Designing a minibinder for an archaeal Holliday junction resolvase

The target is the Holliday junction resolvase of a Nitrososphaerales archaeon.

Target sequence: MVCLGSAYVRGRSAEYWVKGLLEDQGYLVIRSAASHTPIDLLAAKDGVRLAVQVKVKSRFTKEEKSELMKWAKHFEAKPILATKNRGRWVLKEVV

Starting binder: MEEEFRRASEELLAELARLVPPEEVEEYRREIEGVEPSPRSERLLAFVKGFAEAFIRKGPREPAGIEMIKDFFKEAIRRARQ

Modelled complex:
Amino acid sequence: MVCLGSAYVRGRSAEYWVKGLLEDQGYLVIRSAASHTPIDLLAAKDGVRLAVQVKVKSRFTKEEKSELMKWAKHFEAKPILATKNRGRWVLKEVV
Amino acid sequence: MEEEFRRASEELLAELARLVPPEEVEEYRREIEGVEPSPRSERLLAFVKGFAEAFIRKGPREPAGIEMIKDFFKEAIRRARQ
């Protein structure tokens, strides 16, 4: 008997997918519910903190970068931009 | 172990007391009391404490940041109870 669990039919948001990738690397990850910050995910592992913004669009504006870096600083976290590039998620520290 | 968990708990609650009203701190204390002491649950509490400490040092105590810390606390408690 084959169990065709709900995973086959369940859609995932971009944030949920990125959260899973970080959890697979051993991070504890929280999706932000706060509506007035650019941070979609806060993550940490072994003293390293990440403040992650998830973007599916191609454009990451100067203003968006400034806000992400500001909020990352508030949490003493690395500002991370997660983008989907040709079907793959790429996570990069913003400089 | 129980002593280390108790210390982690009190340290976290002390940080949260700097961000939220006393009645909310007591609510969080009750939630922590429902958690089994362990290295894992201690790590989860220390994790939330780290974000709270950083925010207190570096952040302007904006409501959005406080709400993020509250959400992080609740998620840590949820995972600690699994």
């Amino acid at each position: 008997m084959v169990c065709l669990g709900s995973a086959y039919v369940r859609g995932r948001s971009a944030e949920y997918w990125v959260k899973g990738l970080l959890e697979d690397q051993g991070y504890l990850v929280i999706r932000s519910a706060a509506s007035h910050t650019p941070i979609d995910l806060l993550a940490a592992k072994d003293g390293v903190r990440l403040a992650v913004q998830v973007k599916v669009k191609s454009r990451f504006t100067k203003e968006e970068k400034s806000e992400l870096m500001k909020w990352a600083k508030h949490f003493e976290a690395k500002p991370i931009l997660a983008t989907k590039n040709r079907g793959r998620w790429v996570l990069k520290e913003v400089v | 172990m129980e002593e280390e968990f108790r210390r982690a708990s009190e340290e976290l609650l002390a940080e949260l007391a700097r961000l939220v009203p006393p009645e909310e701190v007591e609510e969080y204390r009750r939630e922590i009391e429902g958690v089994e002491p362990s290295p894992r649950s201690e790590r989860l509490l220390a994790f939330v404490k780290g974000f709270a400490e950083a925010f207190i040092r570096k952040g302007p105590r904006e409501p959005a940041g406080i709400e993020m810390i509250k959400d992080f606390f609740k998620e840590a408690i949820r995972r600690a109870r699994q």

All structures and binding outcomes here are a model's predictions, not measurements.

Taking the starting binder as the template, what happens with Gly50→Trp in helix 3 and Gly59→Leu in the following loop? Predicted binding is far weaker. The glycines only graze the target's Arg49 and His74, respectively, and the new design has no reliable placement. There may be too little room for large side chains.

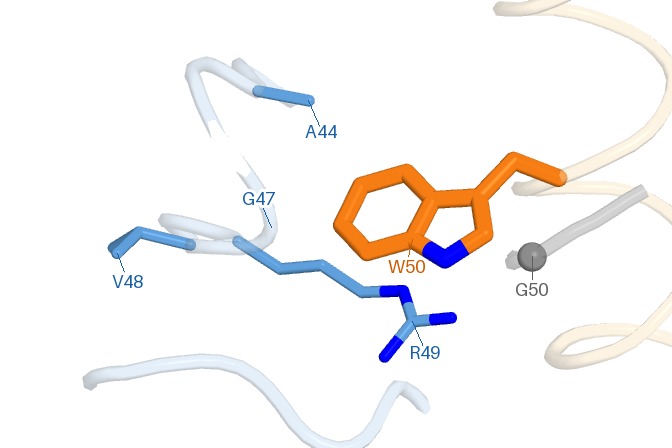
Gly50→Trp near target Ala44 and Arg49, with the old side chain gray, the new one orange and target residues blue. Only one of the repeated predictions is pictured each time, with dashes for its possible hydrogen bonds; only those that persist from model to model count as bonds in the text.

How does the template respond to Phe51→Val and Phe55→Glu in helix 3, with Glu62→Gly in the loop? It becomes far less likely to bind, by the model, and its position is uncertain. Phe51 normally rests against target Leu42, Ala44, Arg49 and Phe75, and Phe55 against His74 and Phe75, while Glu62 is peripheral. Stripping both rings from this largely nonpolar patch is a plausible cause.

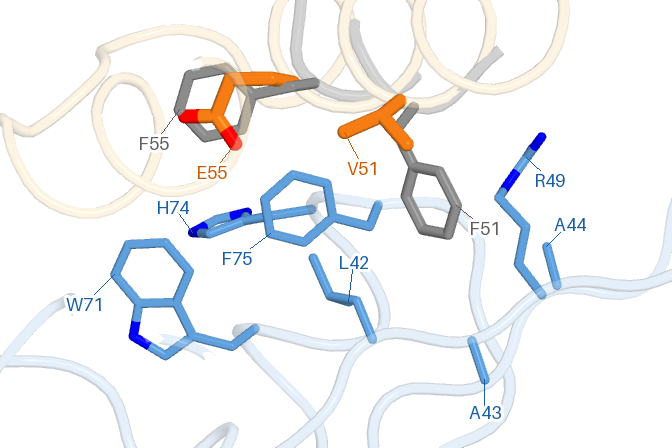
Phe51→Val and Phe55→Glu, overlaid on the template's pose, near target Leu42, His74 and Phe75.

What about Pro60→Ile in the loop and Gly65→Val in helix 4? The design is predicted to bind much worse, with no dependable pose. In the template, Pro60 lies against target His74, and Gly65 skims Trp71 and Phe75. Branched side chains may crowd this aromatic cluster.

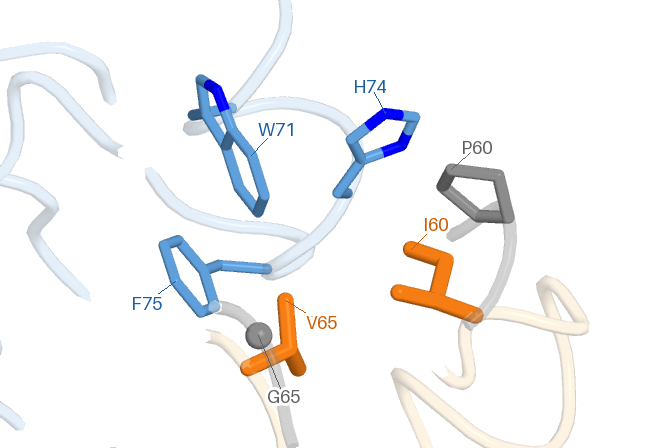
Pro60→Ile and Gly65→Val near target Trp71, His74 and Phe75.

How do Ala54→Thr and Phe55→Ile fare in helix 3? The modelled interface deteriorates sharply. Thr54 keeps alanine's contacts with target Phe75 and Glu76 and adds a hydrogen bond to Arg49. Ile55 still reaches Phe75 but loses both the packing and the backbone hydrogen bond with His74, which may outweigh that gain.

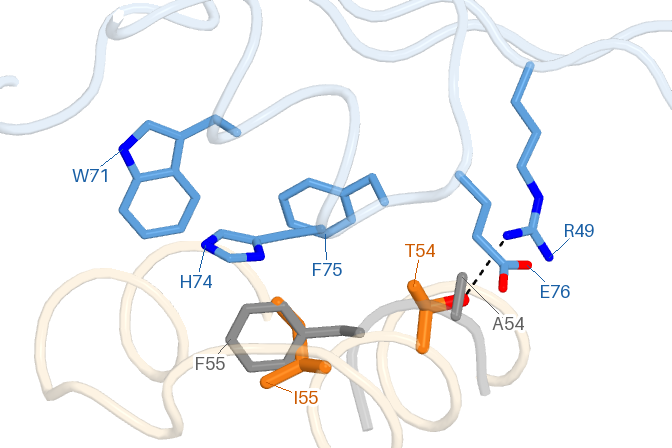
Ala54→Thr and Phe55→Ile near target Arg49, His74, Phe75 and Glu76.

And if Phe55→Ile comes with Lys58→Met, also in helix 3? Predicted binding is much weaker. This time Ile55 touches target His74 but not Phe75. Met58 lies against His74 and Glu76 as lysine did, yet neither new residue retains its hydrogen bond to His74. Isoleucine seems unable to span what the phenylalanine ring covers.

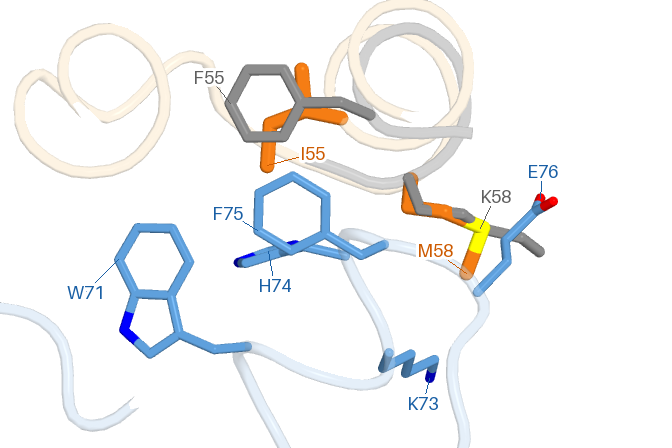
Phe55→Ile and Lys58→Met near target His74, Phe75 and Glu76.

What follows from Phe47→Val in helix 3 and Arg79→Val in helix 4? Predicted binding is about the same, so the template stays. Val47 keeps target Ala44 but releases Leu28 and Ala43, which the binder's Phe72 and Phe51 pick up, respectively. Val79 gives up a salt bridge to Glu23 and a hydrogen bond to the Val29 backbone, but also removes a positive charge near Lys19. Gains and losses may cancel.

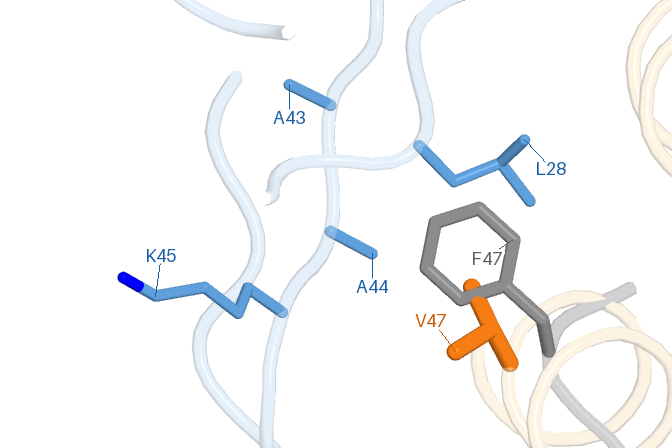
Phe47→Val near target Leu28, Ala43 and Ala44.

Where do Phe55→Val and, in helix 4, Ala64→Val lead? The design is far less likely to bind, by the model, which cannot place it reliably. Valine may be too short to replace the ring against target His74 and Phe75, and too broad for alanine's spot against Trp71.

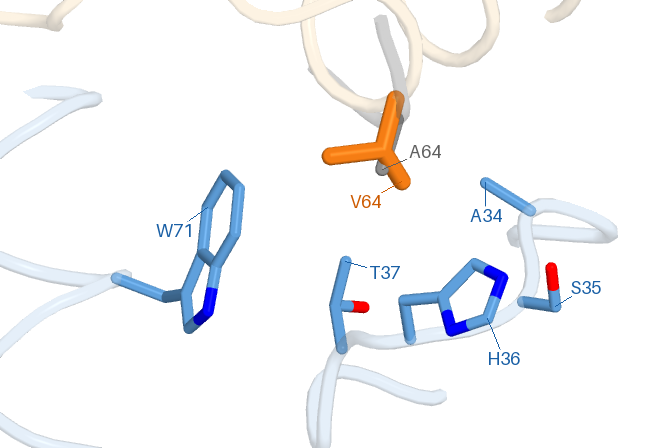
Ala64→Val near target His36, Thr37 and Trp71.

What is the effect of Leu44→Tyr and Ala54→Pro in helix 3, with Met68→Leu in helix 4? The design is predicted to bind worse. Tyr44 still meets target Leu28, and Pro54 still meets Phe75 and Glu76. Leu68 keeps Ala34 and Phe75 but trades Thr37, Ile39 and Leu42 for Ser32. Proline may also strain the helix, though these effects cannot be separated.

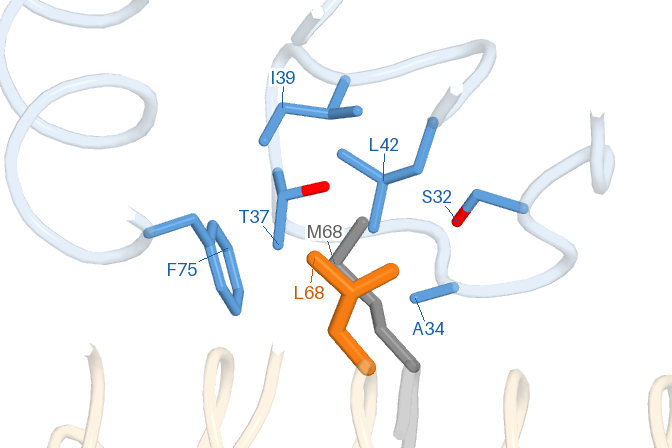
Met68→Leu near target Ser32, Ala34, Leu42 and Phe75.

How does Phe55→Ser work alongside Glu75→Val in helix 4? Predicted binding is far weaker, and no trustworthy pose emerges. The binder's Glu75 normally leans on target Ile30, while small, polar serine is unlikely to cover His74 and Phe75. Every replacement of Phe55 has accompanied a large decline, although none is tested alone.

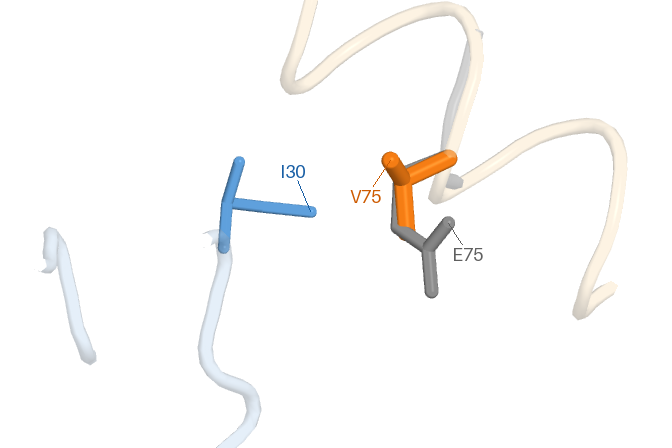
Glu75→Val, overlaid on the template's pose, near target Ile30.

What comes of Glu62→Val with Glu75→Trp? The modelled interface deteriorates greatly. Val62 settles against target Trp71, and Trp75 covers Leu28 as well as Ile30. However, the binder's Pro60 leaves His74, and its Arg79 loses its bonds to Glu23 and Val29. The added nonpolar contact apparently comes at the neighbors' expense.

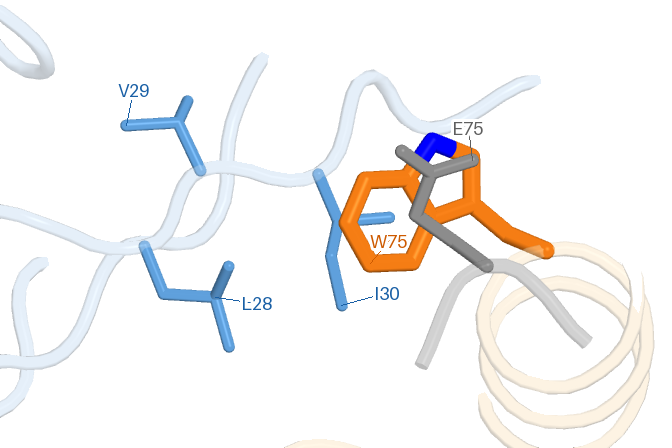
Glu75→Trp near target Leu28, Val29 and Ile30.

What about Ala64→Ile and Glu75→Ile, both in helix 4? The design is predicted to bind far worse, and its placement is unresolved. The original residues touch target Trp71 and Ile30, respectively. As with valine, a branched side chain at binder position 64 may not fit, but either replacement could be responsible.

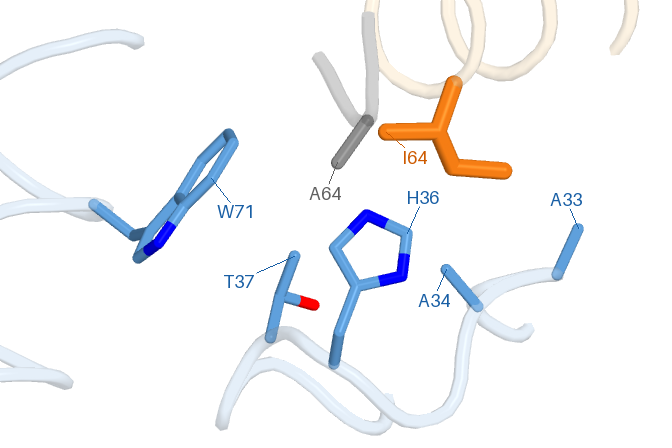
Ala64→Ile near target His36, Thr37 and Trp71.

How do Leu44→Met and Arg57→Pro affect things from helix 3? Predicted binding is weaker. Neither new residue stays in touch with the target, so the Leu28 contact and the salt bridge to Glu76 disappear. The binder's Arg61 forms a salt bridge with target Glu67, but sits near the like charge of Lys70 and seems not to compensate.

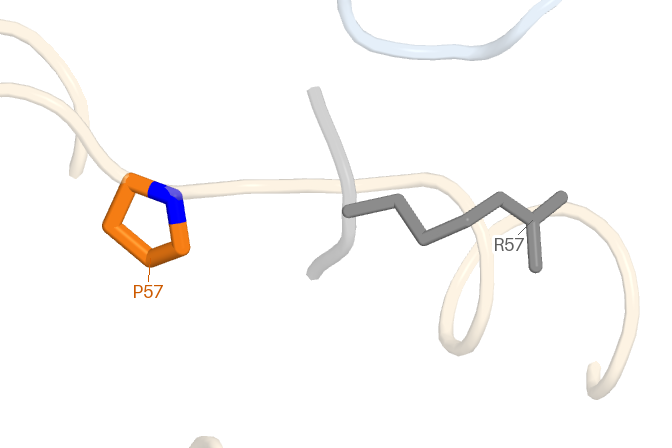
Arg57→Pro, with the old binder overlaid on the new pose and no target residue close enough to draw.

What happens with Lys58→Arg and Met68→Ala? The modelled interface improves, and this design becomes the template. Arg58 forms a salt bridge with target Glu76, though lysine's hydrogen bond to His74 goes. Ala68 gives up methionine's broad packing and only brushes His36 and Thr37. Meanwhile the binder's Glu62 pairs with target Lys70, its Glu67 meets His36 and its Phe72 reaches Ser32. The smaller residue may let helix 4 settle differently, but neither replacement can be credited alone.

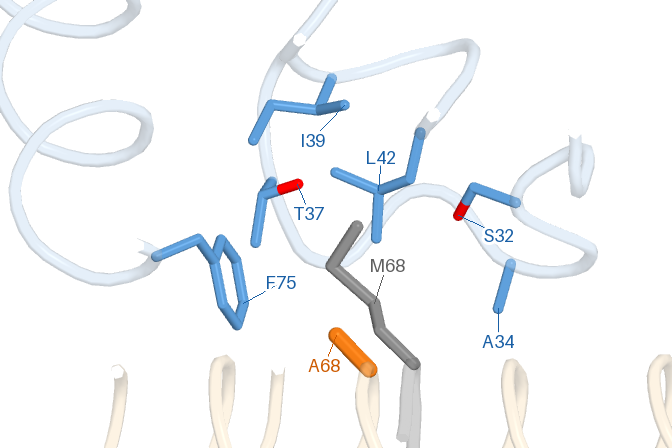
Met68→Ala near target Ala34, Thr37, Ile39, Leu42 and Phe75.

On this template, what do Ile69→Leu and Glu75→Asp do in helix 4? The design is much less likely to bind, by the model. Leu69 touches target Phe75 as isoleucine did, and Asp75 shifts from Ile30 to Arg31, hydrogen bonding to its backbone. These contacts do not explain the decline.

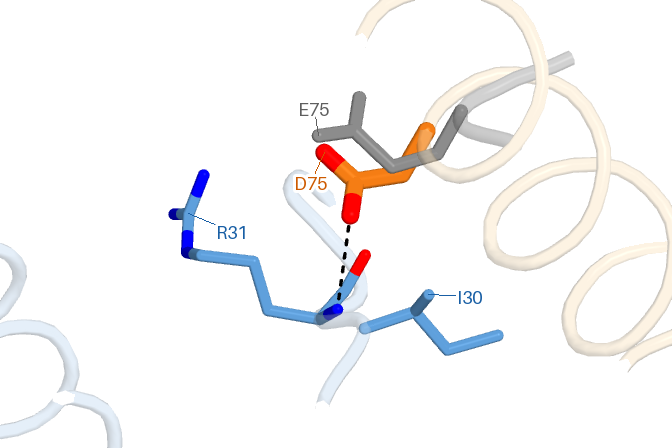
Glu75→Asp near target Ile30 and Arg31.

And if Glu75→Asp is paired with Arg79→Gln? Predicted binding is stronger, and both replacements enter the template. Asp75 again bonds to the backbone of target Arg31. Gln79 keeps the hydrogen bond to the Val29 backbone without placing a positive charge near Lys19, and the binder's Asp71 gains a hydrogen bond to Ser32. Polar groups appear to suit this strand's exposed backbone. The result also casts suspicion on Leu69 in the previous design.

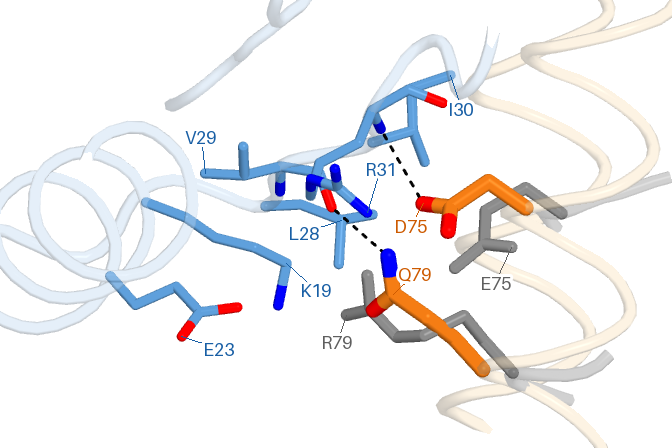
Glu75→Asp and Arg79→Gln near target Lys19, Val29, Ile30 and Arg31.

What results from Phe47→Val, Pro60→Ala and, in helix 4, Phe72→Ala? The design is predicted to bind better and takes over as the template. Val47 keeps target Leu28, Ile30 and Ala44, while Ala60 stays against His74. Ala72 only grazes the Ile30, Arg31 and Leu42 that its ring used to press against. The binder's Arg43 now reaches Leu28, Phe51 reaches Ala43, and Phe55 regains its packing with His74. Less bulk may allow a closer fit, though each replacement's share is unknown.

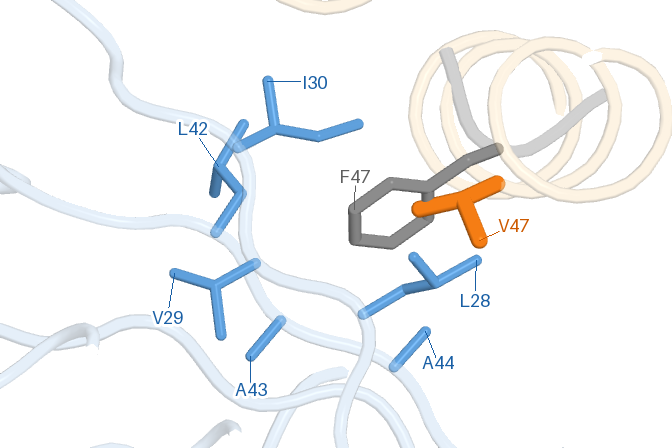
Phe47→Val near target Leu28, Ile30 and Ala44.

How does the template take Leu44→Glu and Ile69→Arg? Predicted binding is far weaker, with no credible pose. The original residues rest on target Leu28 and Phe75, respectively, and charged side chains probably suit those nonpolar partners poorly.

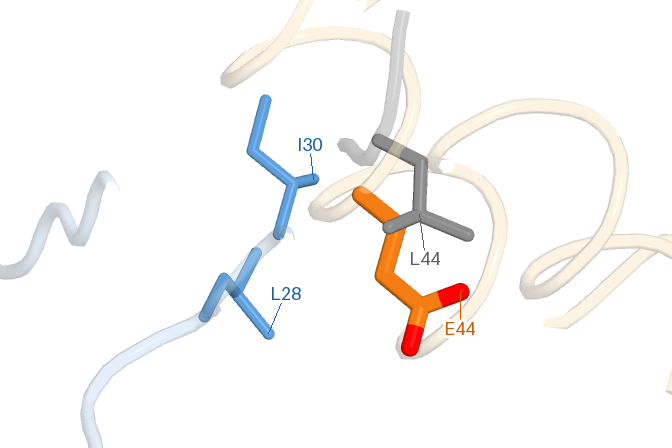
Leu44→Glu near target Leu28 and Ile30.

The best design overall carries Phe47→Val, Lys58→Arg, Pro60→Ala, Met68→Ala, Phe72→Ala, Glu75→Asp and Arg79→Gln. It is predicted to bind far better than the starting binder, with a confidently modelled interface.

Final binder: MEEEFRRASEELLAELARLVPPEEVEEYRREIEGVEPSPRSERLLAVVKGFAEAFIRRGAREPAGIEAIKDAFKDAIRQARQ

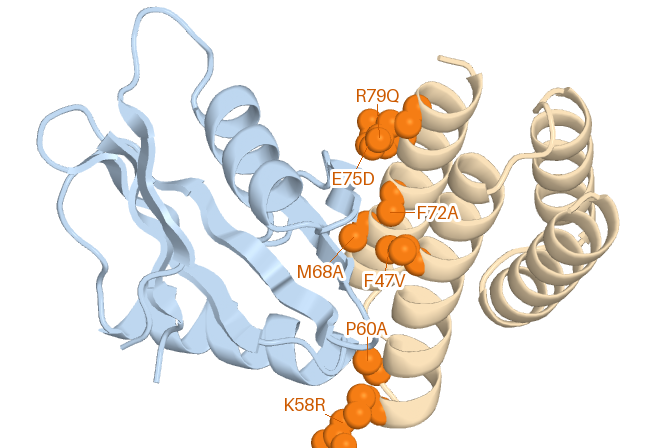
The final complex, with the target pale blue, the binder pale orange and side chains that differ from the start as orange spheres.

The predictions favor a nonpolar center, with binder Phe51, Phe55 and Ile69 around target Phe75, Phe55 also holding His74, and Leu44 and Val47 against Leu28. Around it they favor small side chains: glycine at binder positions 50, 59 and 65, and alanine at 54, 60, 64, 68 and 72. At the edges they favor polar partners: binder Arg57 and Arg58 beside target Glu76, Glu62 opposite Lys70, and Asp71, Asp75 and Gln79 bonding to the target backbone at Ala34, Arg31 and Val29, respectively.

Because replacements always come in groups, these preferences are inferences. They argue against removing the central rings, putting charges in the nonpolar contacts, introducing proline into helix 3, making binder position 75 hydrophobic, or adding bulk beside the target's Trp71 and His74.